An aspartate in a loop of CutA, a bacterial divalent-cation tolerance protein, gave this site its character, offering a binder both a negative charge and backbone groups to hydrogen-bond with. Nearby, a helix presented a leucine in a small nonpolar patch.

The target sequence was: MNALPESYVVVMTTFADDSIGKRIIESLLEKKLAACIQVLPIQSYYHWQGKIISDAEKQVMIKTKKSLYKEVEAEICLLHDYDVPEVIQLPIEIGLDAYLGWISESCGQ

The starting design, a 72-residue minibinder, was: LSRRERRYILSMMIWQNRRELRRLQGLPPRTAPLSEEDKKEEAKKEEEAKNNPEVIETKRMIARLYRMLARV

Predicted complex (target, then binder):
Amino acid sequence: MNALPESYVVVMTTFADDSIGKRIIESLLEKKLAACIQVLPIQSYYHWQGKIISDAEKQVMIKTKKSLYKEVEAEICLLHDYDVPEVIQLPIEIGLDAYLGWISESCGQ
Amino acid sequence: LSRRERRYILSMMIWQNRRELRRLQGLPPRTAPLSEEDKKEEAKKEEEAKNNPEVIETKRMIARLYRMLARV
């Protein structure tokens, strides 16, 4: 019986305050909860107090193992200045084997 | 409990208590950046609630939880 394959995910979150974002990113990498974190500038549109408003934010894409999702979620919630931040995972169905292996090597157990 | 499990539990307790603190202060859950006007309104509500015994106790719990987390 072969060992079960690892599952990999991209965890998505956003932030507006760069100091908050930096704290989240550095903490996840320092604790080996992520292998790589990419940040994209975005414009967010949403309802707030009966209006549609928009804000500049940063989309964060966190490459990690599915087994670490809960710990990533907890760290984001701990450090985030939103009470209900975006925290979702997107499964990586398939990827370059060497890259996925590198995610495993870069993340803690 | 493992170090990772303790860290997870404490992190979630802190998060839940911060949400409760906001509720006790009459503040809605925050899901987005605050405008400067919203920051002023939130600061006003925080000041108005500062002597609420439940707010005081929740702040004490949060501080204790952060100290516990630092020791993990």
């Amino acid at each position: 019986m072969n060992a079960l394959p690892e599952s990999y995910v991209v965890v998505m979150t956003t932030f507006a305050d760069d100091s908050i974002g930096k704290r989240i990113i550095e903490s996840l990498l320092e604790k080996k909860l992520a292998a790589c974190i990419q940040v994209l500038p975005i414009q967010s549109y949403y309802h707030w107090q009966g209006k549609i408003i928009s804000d500049a934010e940063k989309q964060v894409m966190i490459k990690t193992k599915k087994s670490l999702y809960k710990e990533v979620e907890a760290e984001i919630c701990l450090l985030h200045d939103y009470d209900v931040p975006e925290v979702i995972q997107l499964p990586i169905e398939i990827g370059l084997d060497a890259y996925l292996g590198w995610i495993s090597e870069s993340c803690g157990q | 409990l493992s170090r990772r499990e303790r860290r997870y539990i404490l992190s979630m307790m802190i998060w839940q208590n911060r949400r409760e603190l906001r509720r006790l202060q009459g503040l809605p859950p925050r899901t987005a950046p605050l405008s400067e006007e919203d920051k002023k309104e939130e600061a006003k509500k925080e000041e108005e609630a500062k002597n609420n015994p439940e707010v005081i106790e929740t702040k004490r719990m949060i501080a204790r939880l952060y100290r516990m987390l630092a020791r993990v």

All structures here were predicted, and the binding outcomes were computed from their interfaces rather than measured.

The binder's first helix lay along target A74, C77 and L78, with its third helix also reaching L78. The loop after the first helix ran past the aspartate, target D83. Each variant was made from the best design so far, the parent, and compared with it.

The predicted change in binding for I14F+R22Y was a large decrease. In the parent's first helix, I14 rested against target L78 and R22 formed a salt bridge with target D83. Tyrosine cannot supply that charge, and phenylalanine may have crowded the leucine, but the variant could not be placed reliably enough to check either idea.

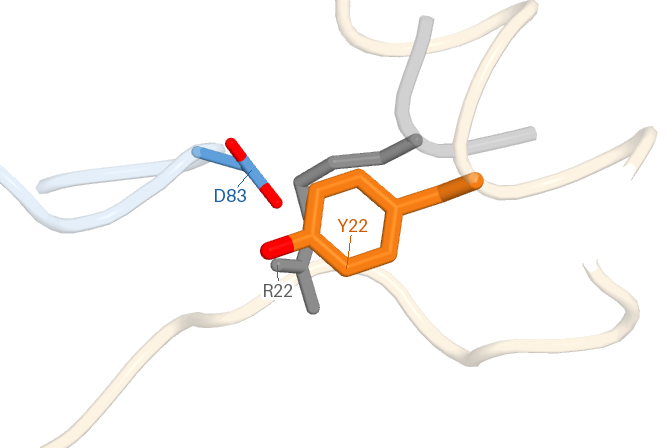
R22Y beside target D83, with the old side chain in gray, the new one in orange and target residues in blue. Here and below, any dashes link polar atoms that lie close in one sampled model; the description keeps to bonds found in a majority of the models.

Following R7Q+R22K+Y66F, the target was expected to be bound about as well as by the parent, which was kept. Binder Q7 gave up the contact with target K31, and binder R18 lost part of its hold. However, K22 still paired with target D83 and F66, in the third helix, still met target L78, suggesting that charge and an aromatic ring sufficed at those positions.

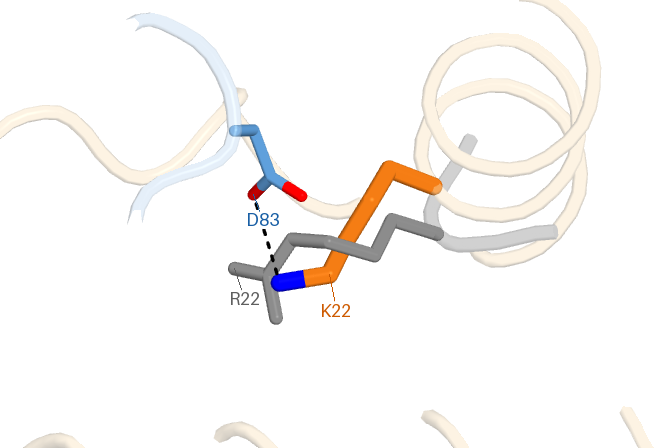
R22K beside target D83.

W15I+R30K left a weaker binder in the prediction. In the first helix, isoleucine kept contact with target C77 but lacked tryptophan's ring NH for bonding to the target D83 backbone. In the loop, K30 preserved the main-chain hydrogen bonds but lost arginine's salt bridge and hydrogen bond to target D81. Either loss could have mattered.

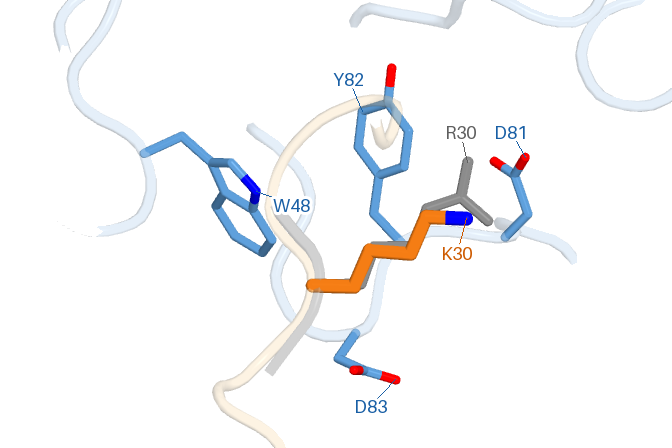
R30K with target W48, D81, Y82 and D83.

Variant R18D+R30K was computed to bind far more loosely than the parent, and had no dependable placement. Binder R18 had donated hydrogen bonds to the backbone of target C77 and L78, near the end of their helix. Aspartate cannot do this and would probably be repelled by those carbonyl oxygens, adding to any cost of R30K.

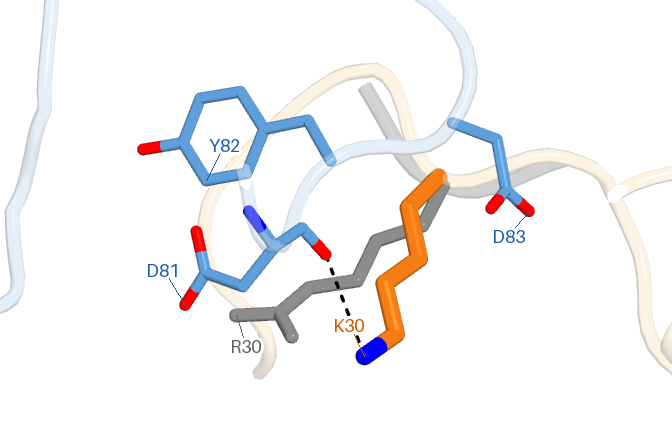
R30K with target D81, Y82 and D83.

Modeling suggested that, with R4K+I14Q, the binder lost affinity. K4, early in the first helix, kept the salt bridge to target E71. Q14 still lay against target L78, but binder R18 and Y66 no longer packed there. A polar amide may be a poor partner for that leucine, although the edits were not separated.

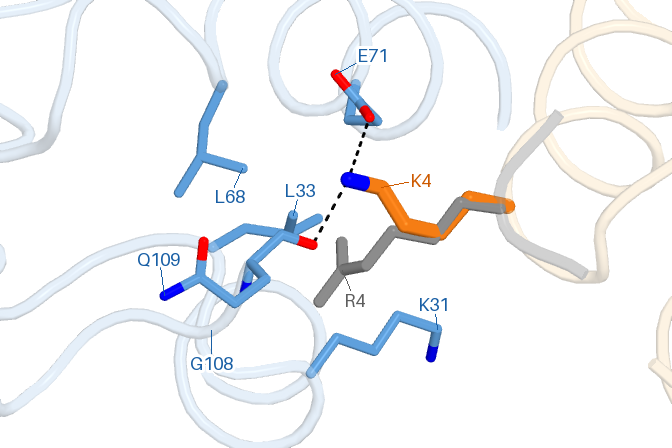
R4K among target residues including L68, E71 and Q109.

For S11R+R22M+R30V, predicted binding fell steeply. The small binder S11 had sat against target A74 and L78, where arginine might not fit, and the other edits removed the charges facing target D83 and D81. With no trustworthy model of the complex, these explanations remained inferences.

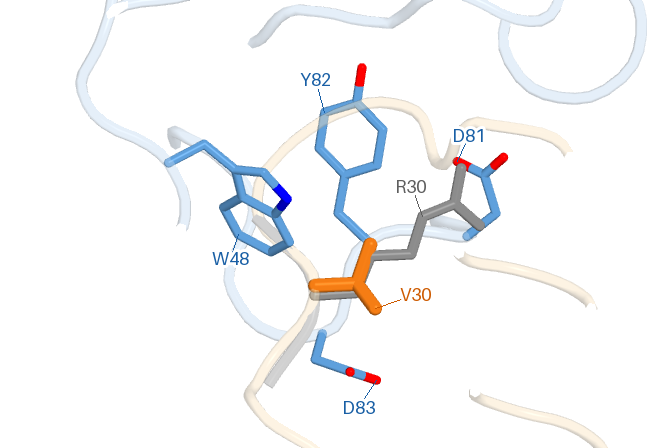
R30V with target W48, D81, Y82 and D83.

After R4H+R30K+Y66V, the target was expected to be held far less well than by the parent. The binder's position was uncertain, leaving only the old contacts as a guide. Mostly neutral histidine would pair poorly with target E71, lysine might again release target D81, and valine might fall short of target L78.

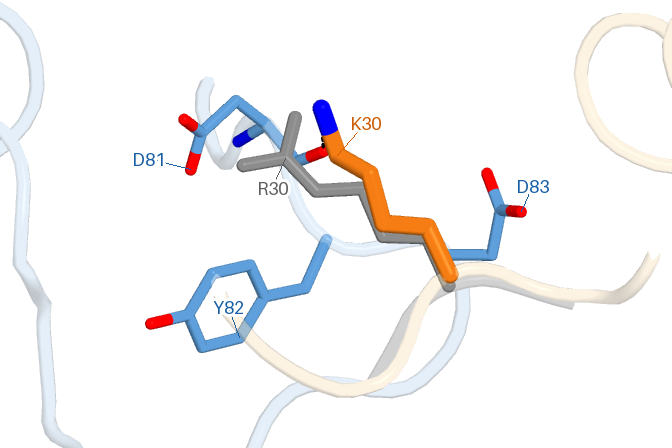
R30K near target D81, Y82 and D83.

Y8D+A32P gave a much weaker predicted binder, with no settled arrangement on the target. Binder Y8 had leaned on target K70 and A74, and binder A32 on target Y46. Aspartate may have been repelled by nearby target E71, while proline may have restricted the binder loop to an unsuitable shape.

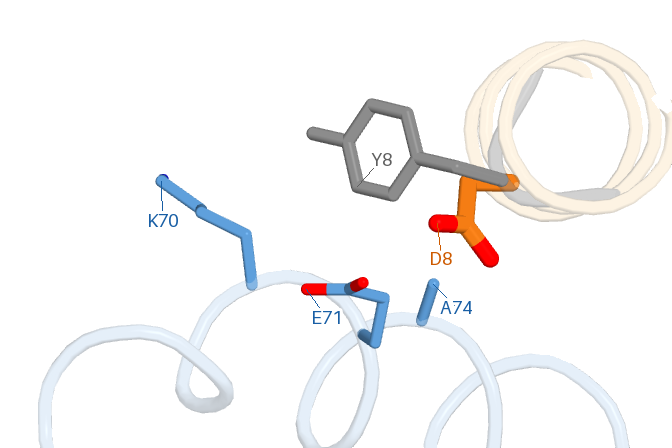
Y8D with target K70, E71 and A74.

Variant R18K+R30E was modeled as likely much looser than the parent, and its contacts could not be assigned reliably. Lysine kept the charge of binder R18 but lacked the branched head suited to bridging the backbone of target C77 and L78. Glutamate at binder position 30 presumably faced repulsion from target D81 and D83.

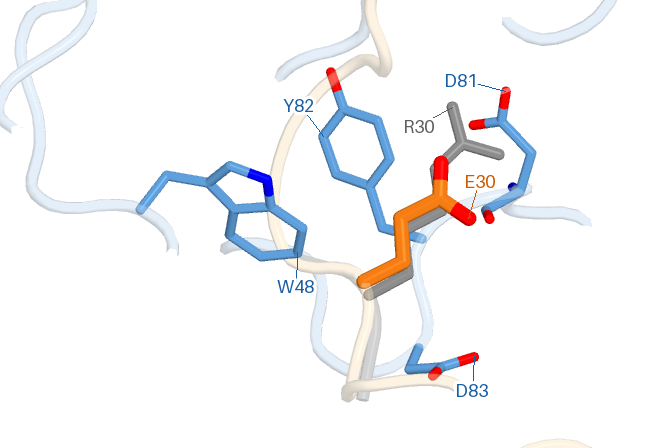
R30E with target W48, D81, Y82 and D83.

Modeling suggested that, with R7H+P29Y, the binder gained affinity. In the first helix, H7 hydrogen-bonded to target K31, where arginine had only rested against a like charge. In the loop, Y29 lay against target D83 and V84, which proline had merely grazed, although binder T31 eased away from V84. Less repulsion, more buried surface or both could explain the gain. This variant became the parent.

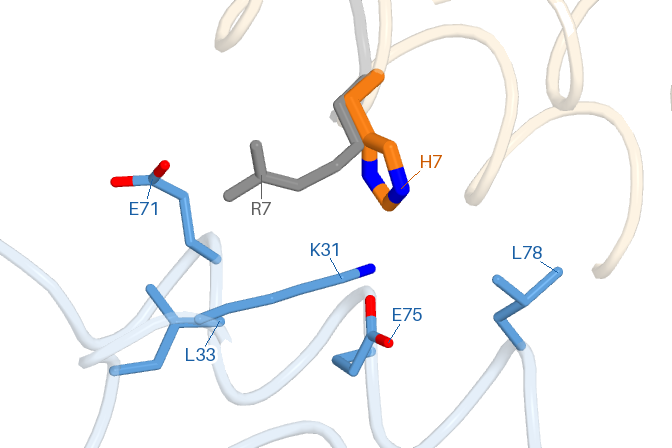
R7H among target residues including K31, E75 and L78.

The computed effect of A32R+P33G was a decrease in binding. In the binder loop, R32 reached beyond target Y46 to W48 and I53, but G33 surrendered proline's packing against target A16 and D55 and scarcely reached Y82. Binder R30 also lost touch with target Y82. These losses, together with glycine's flexibility, may have outweighed the new contacts.

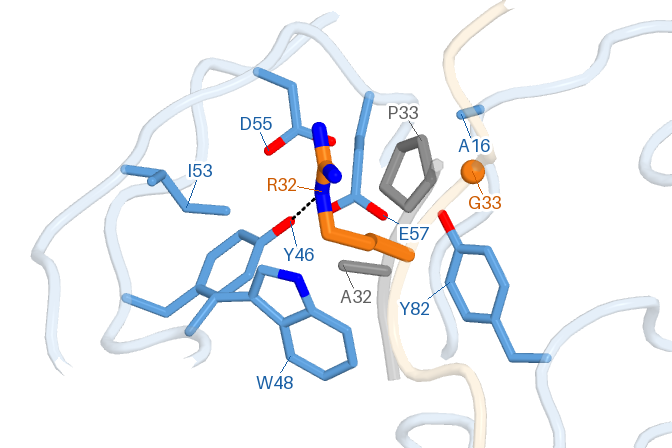
A32R+P33G with target A16, Y46, W48, I53, D55 and Y82.

Following S11A+T31I+P33R, the target was predicted to be bound better than by the parent. Binder R33 kept contact with target A16 and added a salt bridge to target D55, while I31 found a nonpolar partner in target W48. A11 met target A74 and L78 as serine had, without a hydroxyl to bury. Elsewhere, binder H7 gained a hydrogen bond to target E75 and binder Y66 left target L78. Any of the edits could have helped, and all were carried forward.

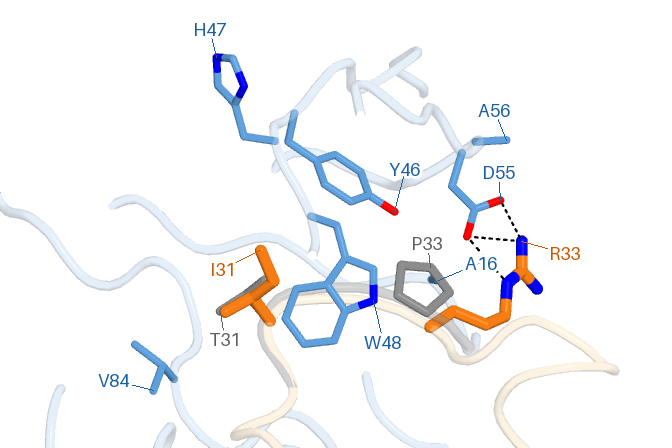
P33R and T31I among target residues including A16, W48 and D55.

R4N+R18M+R30Y left a far weaker binder, according to the model. N4 lost the salt bridge to target E71, and M18 had no lasting contact in place of the bonds to target C77 and L78. Y30 kept the main-chain hydrogen bonds and met target W48, but abandoned D81. Removing so much positive charge probably suited this acidic surface poorly.

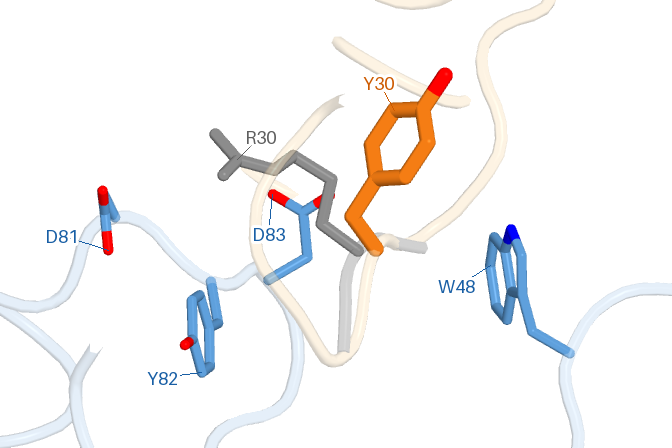
R30Y with target W48, D81, Y82 and D83.

Variant R4H+I14W+I31M was predicted to be much looser than the parent. H4 only brushed target E71, and M31 traded target W48 for V84. W14 still met target L78, but binder A11 lost that contact and binder H7 lost its hydrogen bonds to target K31 and E75. The bulky ring or the missing salt bridge may have shifted the first helix.

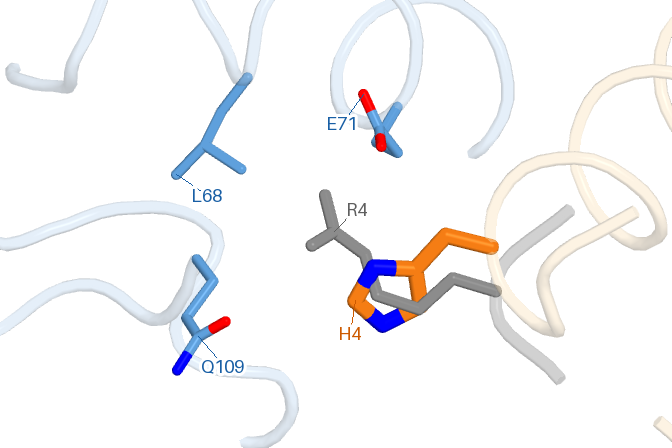
R4H with target L68, E71 and Q109.

Modeling suggested that W15K+Y29H cost the binder much of its affinity. K15 stayed against target C77 but, like isoleucine earlier, lacked the hydrogen bond to the target D83 backbone. Binder R19 picked up such a bond both times, apparently without making up the difference. The smaller H29 kept contact with target D83 but not V84, which may also have contributed.

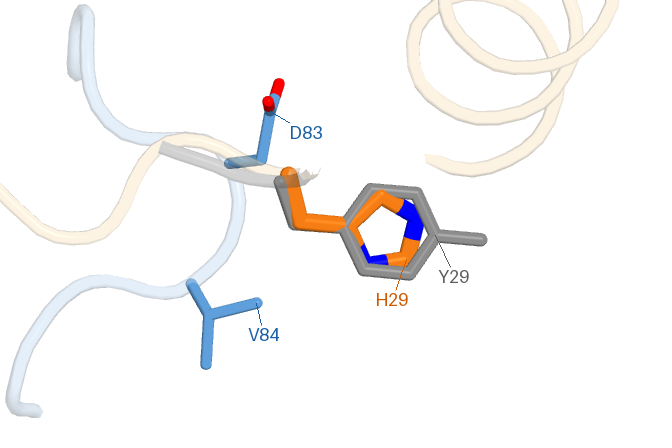
Y29H with target D83 and V84.

The predicted change in binding for Y8A+A32G was an increase. A8 sat against target E71 instead of K70 and A74, and G32 only skimmed target Y46 and Y82. Binder M12 now reached target C77, binder I31 reached target Y46, and binder R30 moved its salt bridge from target D81 to D83. Trimming side chains may have let their neighbors settle closer. Both edits passed into the parent.

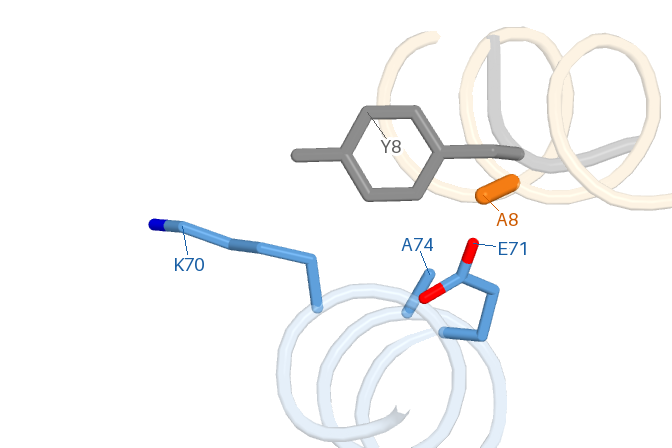
Y8A with target K70, E71 and A74.

Following P28M+G32A, the target was expected to be bound far less well than by the parent, and no reliable complex emerged. Binder P28 had rested on target W48, and its ring may have helped shape the loop. Alanine at position 32 had been tolerated in earlier parents, which cast suspicion on P28M without isolating it.

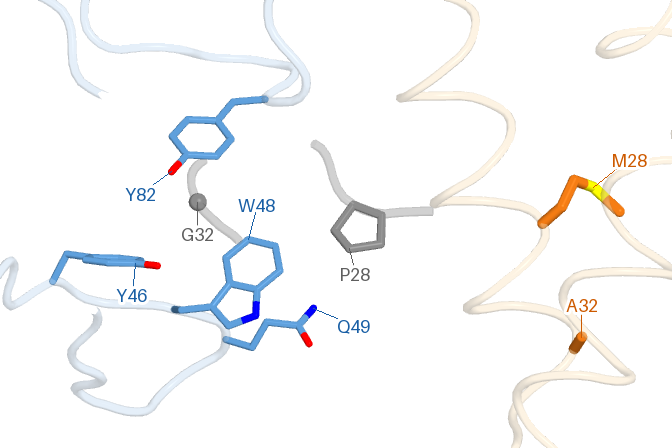
P28M+G32A laid onto the parent's pose, with target Y46, W48, Q49 and Y82.

The best design overall therefore carried R7H+Y8A+S11A+P29Y+T31I+A32G+P33R. It was predicted to bind far better than the start, with a confidently modeled interface.

Its sequence was: LSRRERHAILAMMIWQNRRELRRLQGLPYRIGRLSEEDKKEEAKKEEEAKNNPEVIETKRMIARLYRMLARV

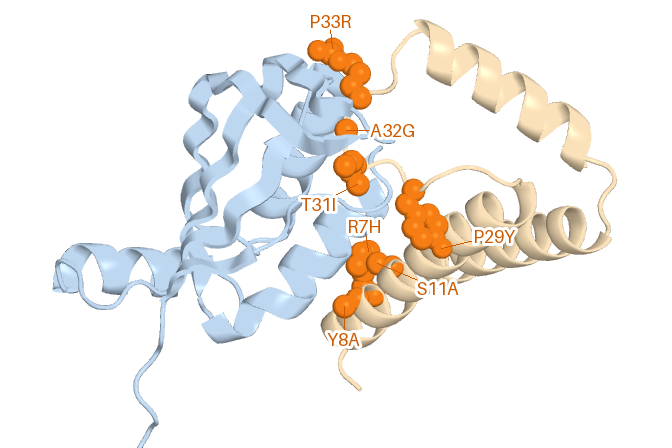
The whole final complex, with the target in pale blue, the binder in pale orange and side chains that differ from the start as orange spheres.

Taken together, the predictions favored a binder that covered target L78 with nonpolar surface from A11, I14, L69 and an aromatic ring at position 66. Around that patch they favored specific polar partners: R4 for target E71, H7 for target K31, W15 for the target D83 backbone, R18 for the backbone of target C77 and L78, and arginine or lysine at position 22 for target D83. In the binder loop, they favored P28 and I31 against target W48, Y29 over target D83 and V84, R30 at the target's acidic loop and R33 beside target D55. Small residues at binder positions 8 and 32 did well together.

Because edits always came in groups, each single-position preference remained an inference. The predictions went against variants that put acidic residues at binder positions 8, 18 or 30, made position 14 polar or bulky, placed glycine at position 33, or replaced R4, W15, R18, P28 or R30.